# Shaping a nanobody against the repressor NrdR

The starting design is a 124-residue nanobody that rests all three of its CDR loops on a helical surface of the transcriptional repressor NrdR from *Syntrophotalea carbinolica*. All structures and binding effects here are a prediction model's plausible estimates, not measurements.

Target sequence: MKCPFCGFADTRVIDSRLGKEGNNIRRRRECSQCERRFTTFERVEDMLPLIIKKDARRQPFDRKKVIGGIQRACEKRPVSIATIEKIVDTLERQLQESGEREIESKIIGQAVMDALHDLDQVAYVRFASVYRQFKDINEFMAELKDILAEGGNVRDN

Starting nanobody: ELQLVESGGGLVQAGGSLTVSCAASGRISSLSVIGWSRQAPGKERELVAGINWLGGTKYADSVKGRFTISRDNAKNTLYLQMNSLKPEDTAMYYCAAATGLRGYEDLVSGYSYWGQGTQVTVSG

In silico complex, binder last:
């Protein structure tokens, strides 16, 4: 690891300790050139990627915001909160397994829409109407016609 | 409904290579996991390799470093490249998909979609 004081590439570990909760390793390092000491922490890289918004800004993944959006789309639908939480748990797990550091928000929205499409088509349409920001009513009606052609029924079953 | 059709199995000499493929007919939604399992005569079906919707992969320890799973989303096709094949790799290889809110472990369960399998036989 590079020395933060002089930039020398060769620093060595002189002490290692497991953190109190077992989820990180605290290491004391010494630079071979300038002999200064510093502390580093090793942890499993968490984890969830930063979300790239349409305006290119980065934000942390916000589980509560995703759950809230799904809950609103599922209002008065036969979809339990446990099912909604499982959708988000699955999404989080797959994001972690991908190893991506950043992901576009549209990819998350598409995953939620796909899950809702298979679960409840009314909730899917509700979510899509907010998430996609359709340009006009014709674009929205095209999406609705596609749903009707695929399923043929939007009833409770 | 999702249909899975495997192909590419056959007889190969130990140390050889083989690619099996799985053509999917139907929708494979986001959050799905797809992959390969195998069953040798008299043995239980075991996970070989899986790939999630974002490209994350998992391999059985017995095949790590020798097998590579990949998918072509445009062709809706899953591949398993098998290198350095051993007689122990002889089995029926099944393509499987675990849709909904399932993980890699579900690729060997009765809750997933299954193909009919393709036989891989490694001689020597």
């Amino acid at each position: 690891m590079k020395c933060p004081f002089c930039g020398f590439a060769d620093t060595r570990v002189i002490d290692s300790r497991l953190g109190k909760e077992g989820n990180n390793i605290r290491r004391r390092r010494e630079c071979s050139q300038c002999e200064r000491r510093f502390t580093t922490f090793e942890r499993v890289e968490d984890m969830l990627p930063l979300i790239i918004k349409k305006d290119a800004r980065r934000q942390p993944f916000d589980r509560k915001k995703v759950i809230g959006g799904i809950q609103r789309a599922c209002e008065k639908r036969p979809v339990s909160i446990a099912t909604i939480e499982k959708i988000v748990d699955t999404l989080e797990r797959q994001l972690q397994e991908s190893g991506e550091r950043e992901i576009e928000s549209k990819i998350i929205g598409q995953a939620v829409m796909d899950a809702l499409h298979d679960l409840d088509q009314v909730a899917y349409v509700r979510f899509a109407s907010v998430y996609r920001q359709f340009k006009d009513i014709n674009e929205f009606m095209a999406e609705l016609k596609d749903i009707l052609a695929e399923g043929g029924n939007v009833r409770d079953n | 409904e999702l249909q899975l059709v495997e192909s590419g199995g056959g007889l190969v000499q130990a140390g050889g290579s083989l690619t099996v493929s799985c053509a999917a007919s139907g929708r494979i939604s986001s959050l799905s996991v797809i992959g390969w399992s195998r069953q040798a005569p008299g043995k239980e079906r075991e996970l070989v390799a899986g790939i999630n919707w974002l490209g994350g992969t998992k391999y059985a320890d017995s095949v790590k470093g020798r097998f590579t799973i990949s998918r072509d989303n445009a062709k809706n096709t899953l591949y398993l490249q098998m290198n350095s094949l051993k007689p122990e790799d002889t089995a029926m290889y099944y393509c499987a998909a675990a849709t909904g809110l399932r993980g890699y472990e579900d690729l060997v369960s009765g809750y997933s979609y299954w193909g009919q399998g393709t036989q891989v036989t490694v001689s020597g």

Numbering is sequential along each chain, not by an antibody scheme. In CDR1, Leu31 lies against target Thr90 and Leu91, while Ser29 and Ser30 meet an acidic patch around target Asp114. CDR2 covers target Gln94 and its neighbours, and CDR3 reaches along a target helix from Lys86 to Glu97. Each variant is made from the best design so far, called the parent sequence, and compared with it.

## 1. W53L/L101T

Binder Trp53 rests on target Ile107 and Ala111, and binder Leu101 on target Lys86 and Ile87. The binder bearing W53L/L101T is predicted to engage the target less tightly than the parent sequence does. Its placement becomes uncertain. Both edits shrink a nonpolar surface, so either could be responsible.

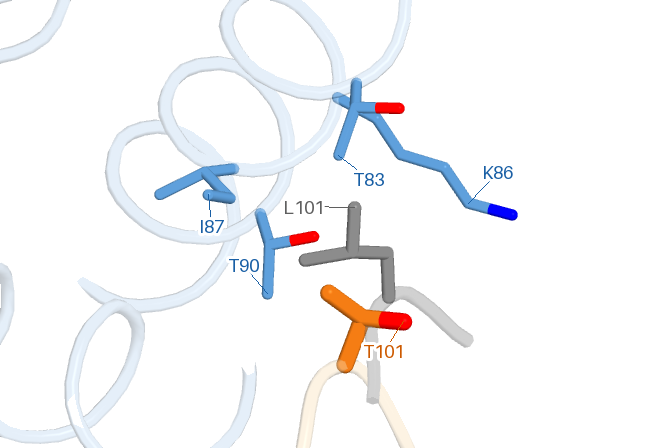
L101T near target Lys86, Ile87 and Thr90, with the old side chain gray, the new one orange and target residues blue. Only one of the repeated predictions is pictured each time, with dashes for its possible hydrogen bonds; some don't hold up in repeat predictions, and the text doesn't count them.

## 2. R27Y/R102K

Binder Arg27 forms a salt bridge with target Glu150, and binder Arg102 has a backbone hydrogen bond with target Arg93. The short version for R27Y/R102K: likely better binding. Tyr27 packs against target Asp114 and hydrogen-bonds to it, while Lys102 finds no lasting partner and binder Ser29 loses its bond to target Asp118. The tyrosine contact may outweigh the losses, though neither edit is isolated. This becomes the parent sequence.

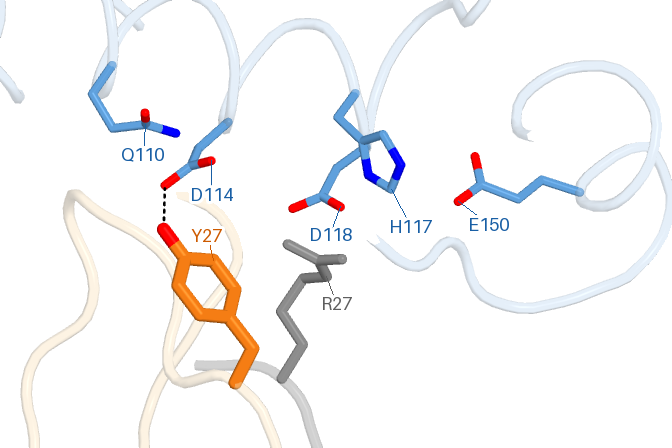
R27Y with target Asp114, Asp118 and Glu150.

## 3. G56S/T57I/V108L

Binder Gly56 grazes target Glu97, while binder Thr57 and Val108 make no consistent contact. If G56S/T57I/V108L is introduced, binding is expected to weaken greatly. No reliable bound arrangement emerges, and such sparse contacts do not explain the loss.

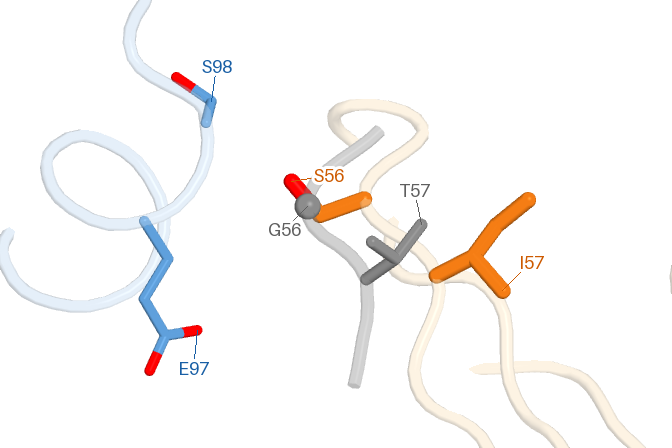
G56S and T57I beside target Glu97 and Ser98.

## 4. S29F/G56A

Binder Ser29 lies against target Asp114, and binder Gly56 sits at the edge of target Glu97. Variant S29F/G56A is modelled as a severely compromised binder, with no dependable placement. A phenyl ring may suit the acidic patch poorly, or CDR2 may need the backbone freedom of glycine.

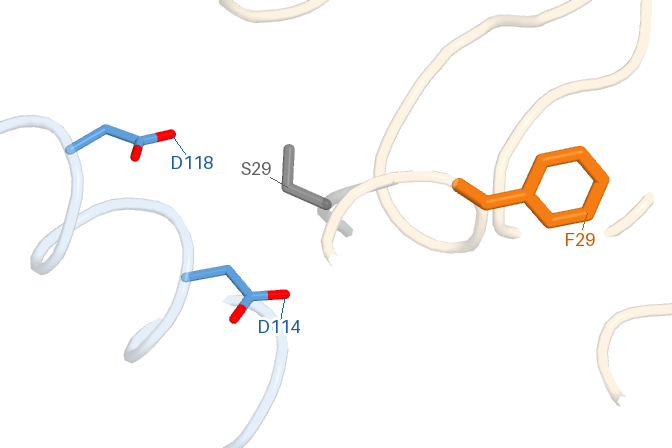
S29F laid onto the parent's pose, near target Asp114 and Asp118.

## 5. S29K/G56K

The same binder positions, beside target Asp114 and Glu97, now receive lysines. On this prediction, S29K/G56K would make binding much weaker. The complex is poorly defined despite the apparent charge match. Losing Gly56 is common to this variant and the previous two, which makes it a suspect.

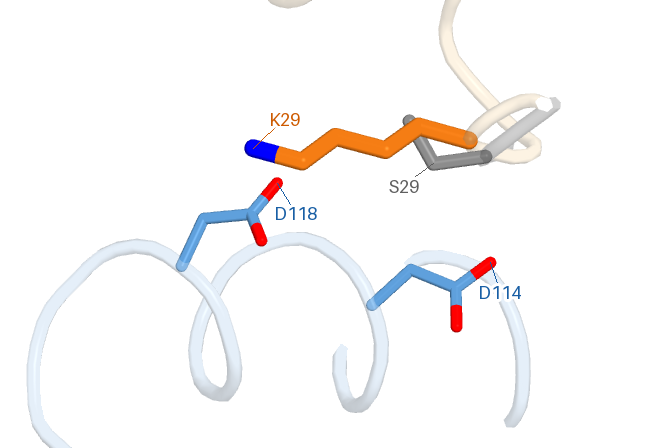
S29K laid onto the parent's pose, near target Asp114 and Asp118.

## 6. L31A

Binder Leu31 nestles among target Thr90, Leu91 and Ala111, and has a backbone hydrogen bond with target Gln94. The binder bearing L31A is predicted to hold the target less tightly than the parent sequence does. Its contacts cannot be assigned with confidence, but a methyl group probably leaves the space between the helices underfilled.

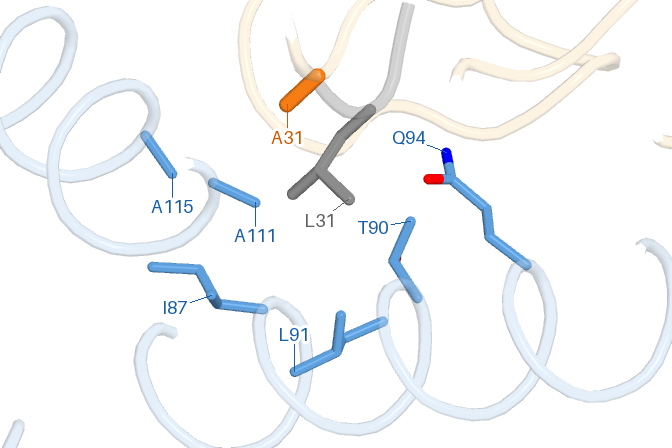
L31A among target Thr90, Leu91, Gln94 and Ala111.

## 7. L31Q

Glutamine now replaces binder Leu31 against target Thr90, Leu91 and Ala111. The short version for L31Q: likely far worse binding. The nanobody finds no settled position. Glutamine retains bulk, but burying its polar amide in this largely nonpolar spot plausibly costs more than the gap left by alanine.

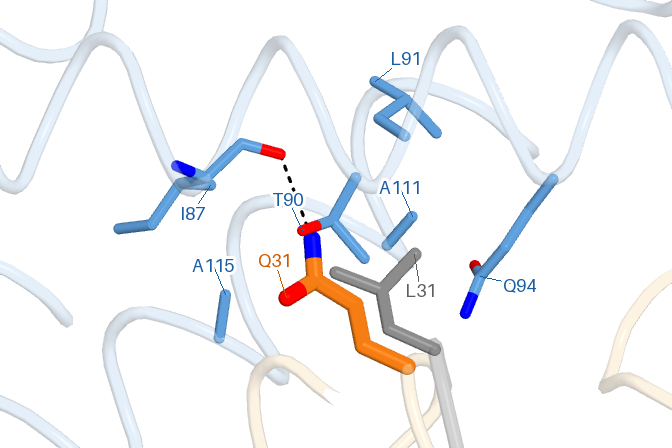
L31Q among target Thr90, Leu91, Gln94 and Ala111.

## 8. Y104F

Tyr104 in CDR3 only brushes target Glu97. If Y104F is introduced, binding is expected to improve. Phe104 packs against that glutamate, and binder Ser32, Asn52 and Trp53 gain hydrogen bonds with target Gln94, all involving backbone atoms. Binder Ser29 loses its packing on target Asp114. Removing the hydroxyl seems to let the ring settle and the other loops reseat. The edit joins the parent sequence.

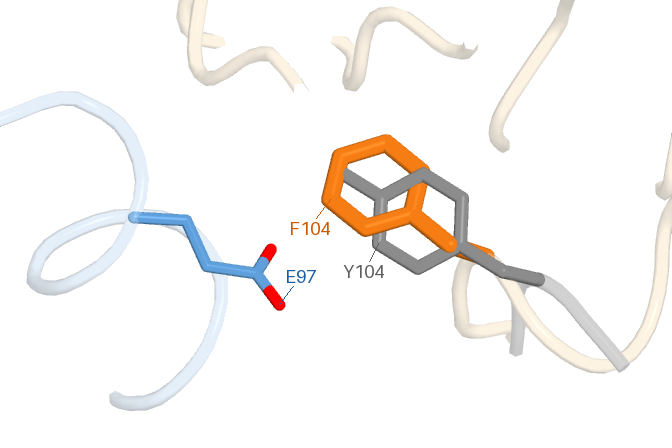
Y104F beside target Glu97.

## 9. W53Y/G103A

Binder Trp53 rests on target Ile107 and has a backbone hydrogen bond with target Gln94, while Gly103 in CDR3 skims target Arg93. Variant W53Y/G103A is computed to be a much poorer binder, without a trustworthy docking position. The smaller ring may lose packing, or alanine may restrict the turn of CDR3.

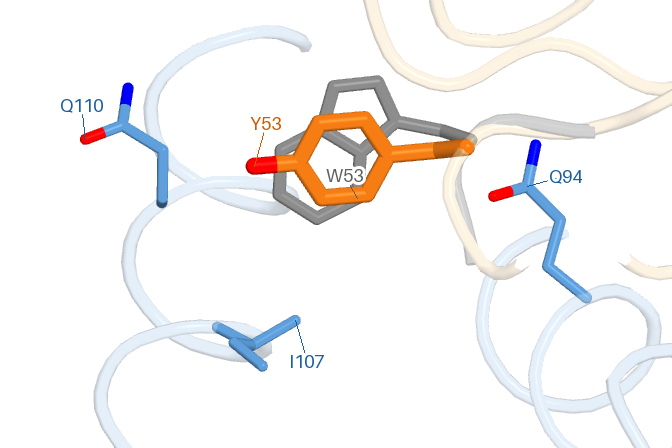
W53Y with target Gln94, Ile107 and Gln110.

## 10. L54Y/G103P

Leu54 in CDR2 lies on target Gln94 and Leu95, and binder Gly103 lightly meets target Arg93. On this prediction, L54Y/G103P would make binding far weaker. The interface is unresolved. Tyrosine could crowd the helix, and proline sharply limits a backbone that may depend on glycine's flexibility.

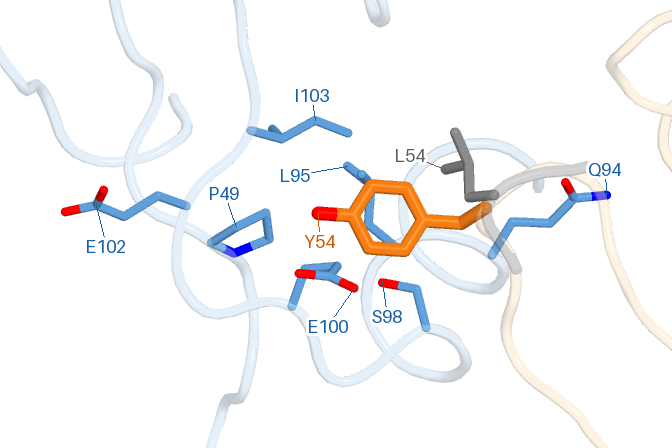
L54Y laid onto the parent's pose, near target Gln94, Leu95 and Ser98.

## 11. Y27H/S29E/G100E

Binder Tyr27 hydrogen-bonds to target Asp114, binder Ser29 grazes target Asp114 and Asp118, and Gly100 in CDR3 has no stable contact. The binder bearing Y27H/S29E/G100E is predicted to engage far less tightly than the parent sequence does. It cannot be placed reliably. Repulsion between Glu29 and the target aspartates is one reasonable explanation, though the other edits may contribute.

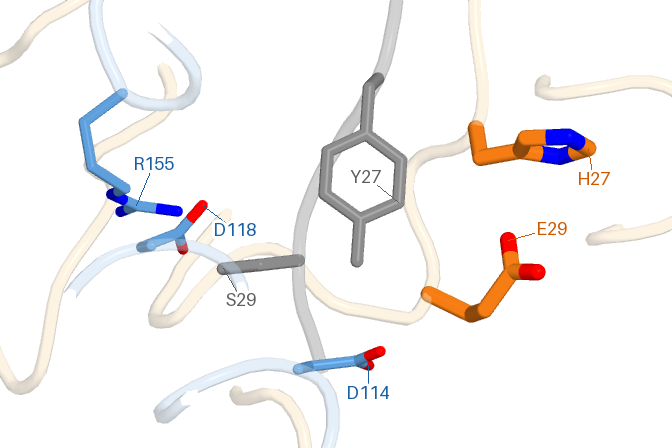
S29E and Y27H laid onto the parent's pose, near target Asp114, Asp118 and Arg155.

## 12. N52D

Asn52 in CDR2 packs against target Gln94 and hydrogen-bonds both to its backbone and to target Glu97. The short version for N52D: likely much worse binding. No clear binding mode remains. Aspartate has nearly the same shape but lacks the amide's donor hydrogens, so it probably forfeits those bonds while repelling the glutamate.

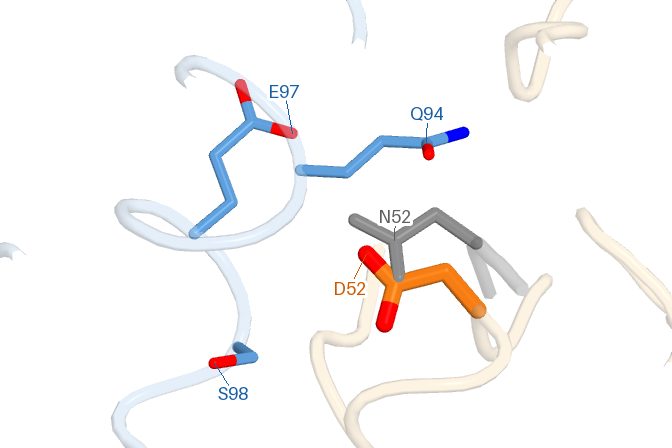
N52D with target Gln94, Glu97 and Ser98.

## 13. G56S/E105D

Binder Gly56 brushes target Glu97 and Ser98, and Glu105 in CDR3 forms a salt bridge with target Arg93. If G56S/E105D is introduced, binding is expected to weaken sharply. The bound geometry is uncertain. The shorter aspartate may not reach the arginine, and Gly56 is again replaced.

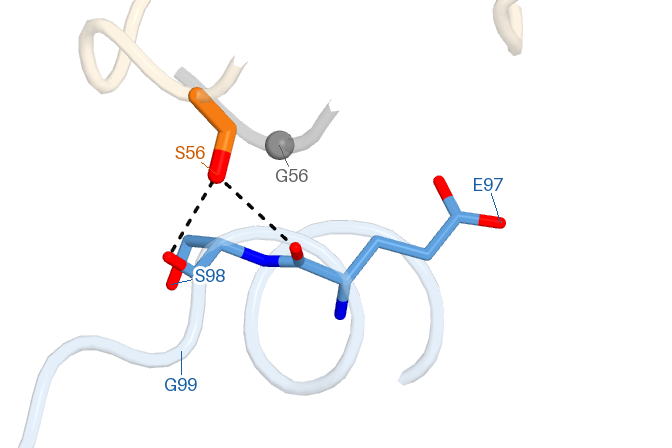
G56S beside target Glu97, Ser98 and Gly99.

## 14. S32G

Ser32 in CDR1 has a backbone hydrogen bond with target Gln94. Variant S32G behaves in the model as a compromised binder. Gly32 keeps only a faint contact with that glutamine. In this sequence, the added flexibility may let the backbone drift out of bonding position.

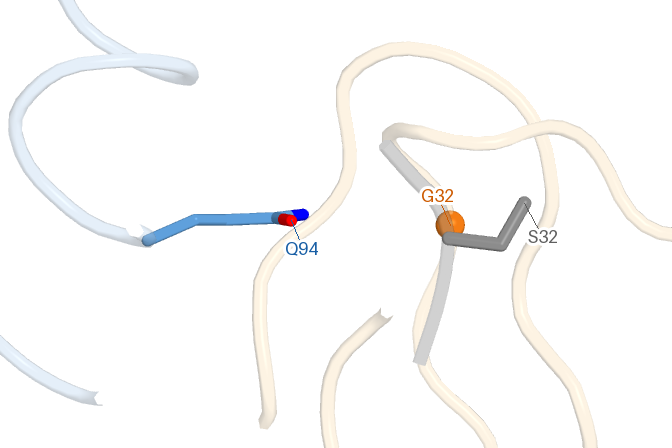
S32G beside target Gln94.

## 15. Y27R/S109T/Y111P

Binder Tyr27 hydrogen-bonds to target Asp114, while Ser109 and Tyr111 in CDR3 have no persistent target partner. On this prediction, Y27R/S109T/Y111P would make binding much weaker. No convincing complex forms. Restoring arginine removes the tyrosine's bond, and proline may distort CDR3 from outside the interface.

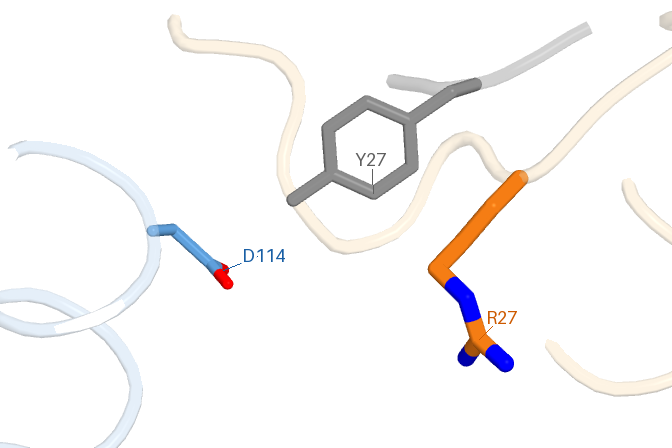
Y27R laid onto the parent's pose, near target Asp114.

## 16. S29R/S32G/W53Y

Binder Ser29 skims target Asp114 and Asp118. Binder Ser32 and Trp53 have backbone hydrogen bonds with target Gln94, and the tryptophan rests on target Ile107. The binder bearing S29R/S32G/W53Y is predicted to engage more tightly than the parent sequence does, and takes its place.

Tyr53 packs against target Ala111 and Asp114 and hydrogen-bonds to the latter, which Arg29 only grazes. Gly32 and Tyr53 retain the backbone bonds with target Gln94, and binder Leu54 adds one. Binder Leu31 also reaches target Ala115. In exchange, binder Ser30 loses its packing on target Asp114, and binder Asn52 its bond to the target Gln94 backbone.

S32G fares worse alone, as does W53Y alongside G103A, so context appears to matter. Tyrosine's new anchor and arginine's charge may both help, but neither is isolated.

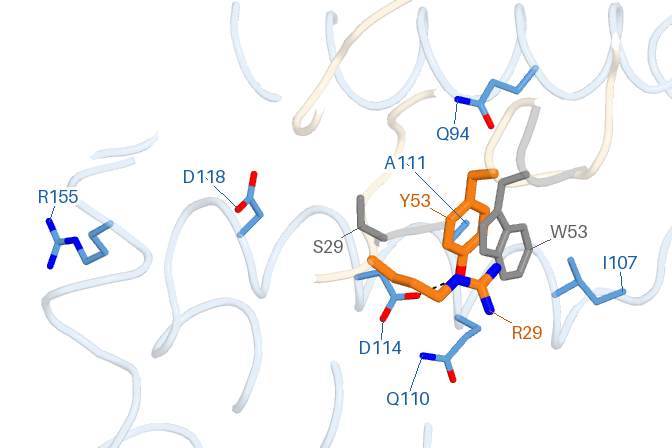
W53Y and S29R with target Gln94, Ile107, Ala111, Asp114 and Asp118.

## 17. L54H/K102Y

Binder Leu54 lies against target Gln94 and Leu95, with a backbone bond to the former, and binder Lys102 lightly touches target Thr90 and Gln94. The short version for L54H/K102Y: likely far worse binding. The nanobody's position is ill defined. Histidine may replace leucine's nonpolar packing poorly, or the tyrosine may crowd the helix.

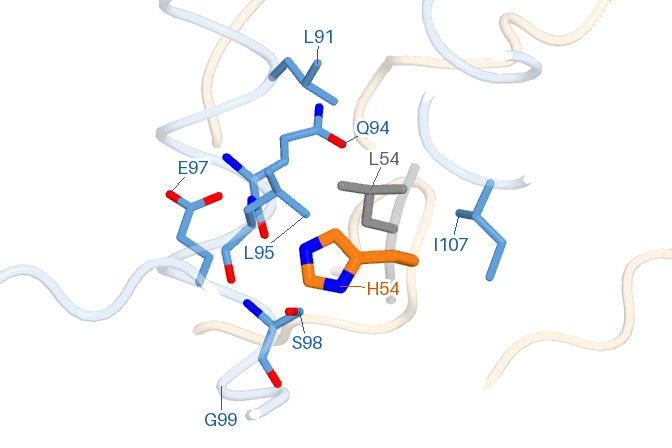
L54H laid onto the parent's pose, near target Gln94, Leu95 and Ser98.

## What NrdR wants from a binder

The best design is variant 16, which carries R27Y/S29R/S32G/W53Y/R102K/Y104F relative to the start. It is predicted to bind far better than the starting design, with a confidently modelled interface.

Final sequence: ELQLVESGGGLVQAGGSLTVSCAASGYIRSLGVIGWSRQAPGKERELVAGINYLGGTKYADSVKGRFTISRDNAKNTLYLQMNSLKPEDTAMYYCAAATGLKGFEDLVSGYSYWGQGTQVTVSG

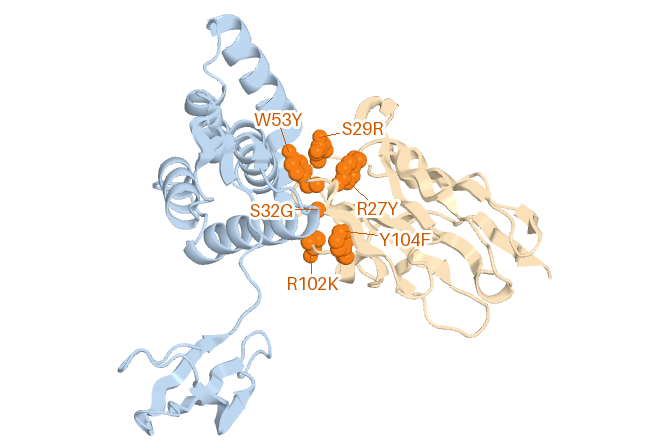
The final complex, with the target pale blue, the binder pale orange and side chains that differ from the start as orange spheres.

The predictions favor a binder organized around target Gln94, which has backbone hydrogen bonds with binder positions 31, 32, 53 and 54. Nonpolar side chains surround this centre: Leu31 on target Thr90, Ala111 and Ala115, Leu54 on target Leu95, and Leu101 on target Lys86, Ile87 and Thr90. Single edits give the clearest support to leucine at binder position 31, a neutral hydrogen-bond donor at 52, and phenylalanine over tyrosine at 104, the last two facing target Glu97.

Combined edits suggest, less firmly, tyrosines at binder positions 27 and 53, and a glutamate at 105 long enough to reach target Arg93. The predictions disfavor a small or polar residue at binder position 31 and negative charge at 52, and perhaps at 29. They also favor keeping binder Leu54, Gly56 and Gly103: every variant replacing one is predicted to bind far worse, although none tests that replacement alone.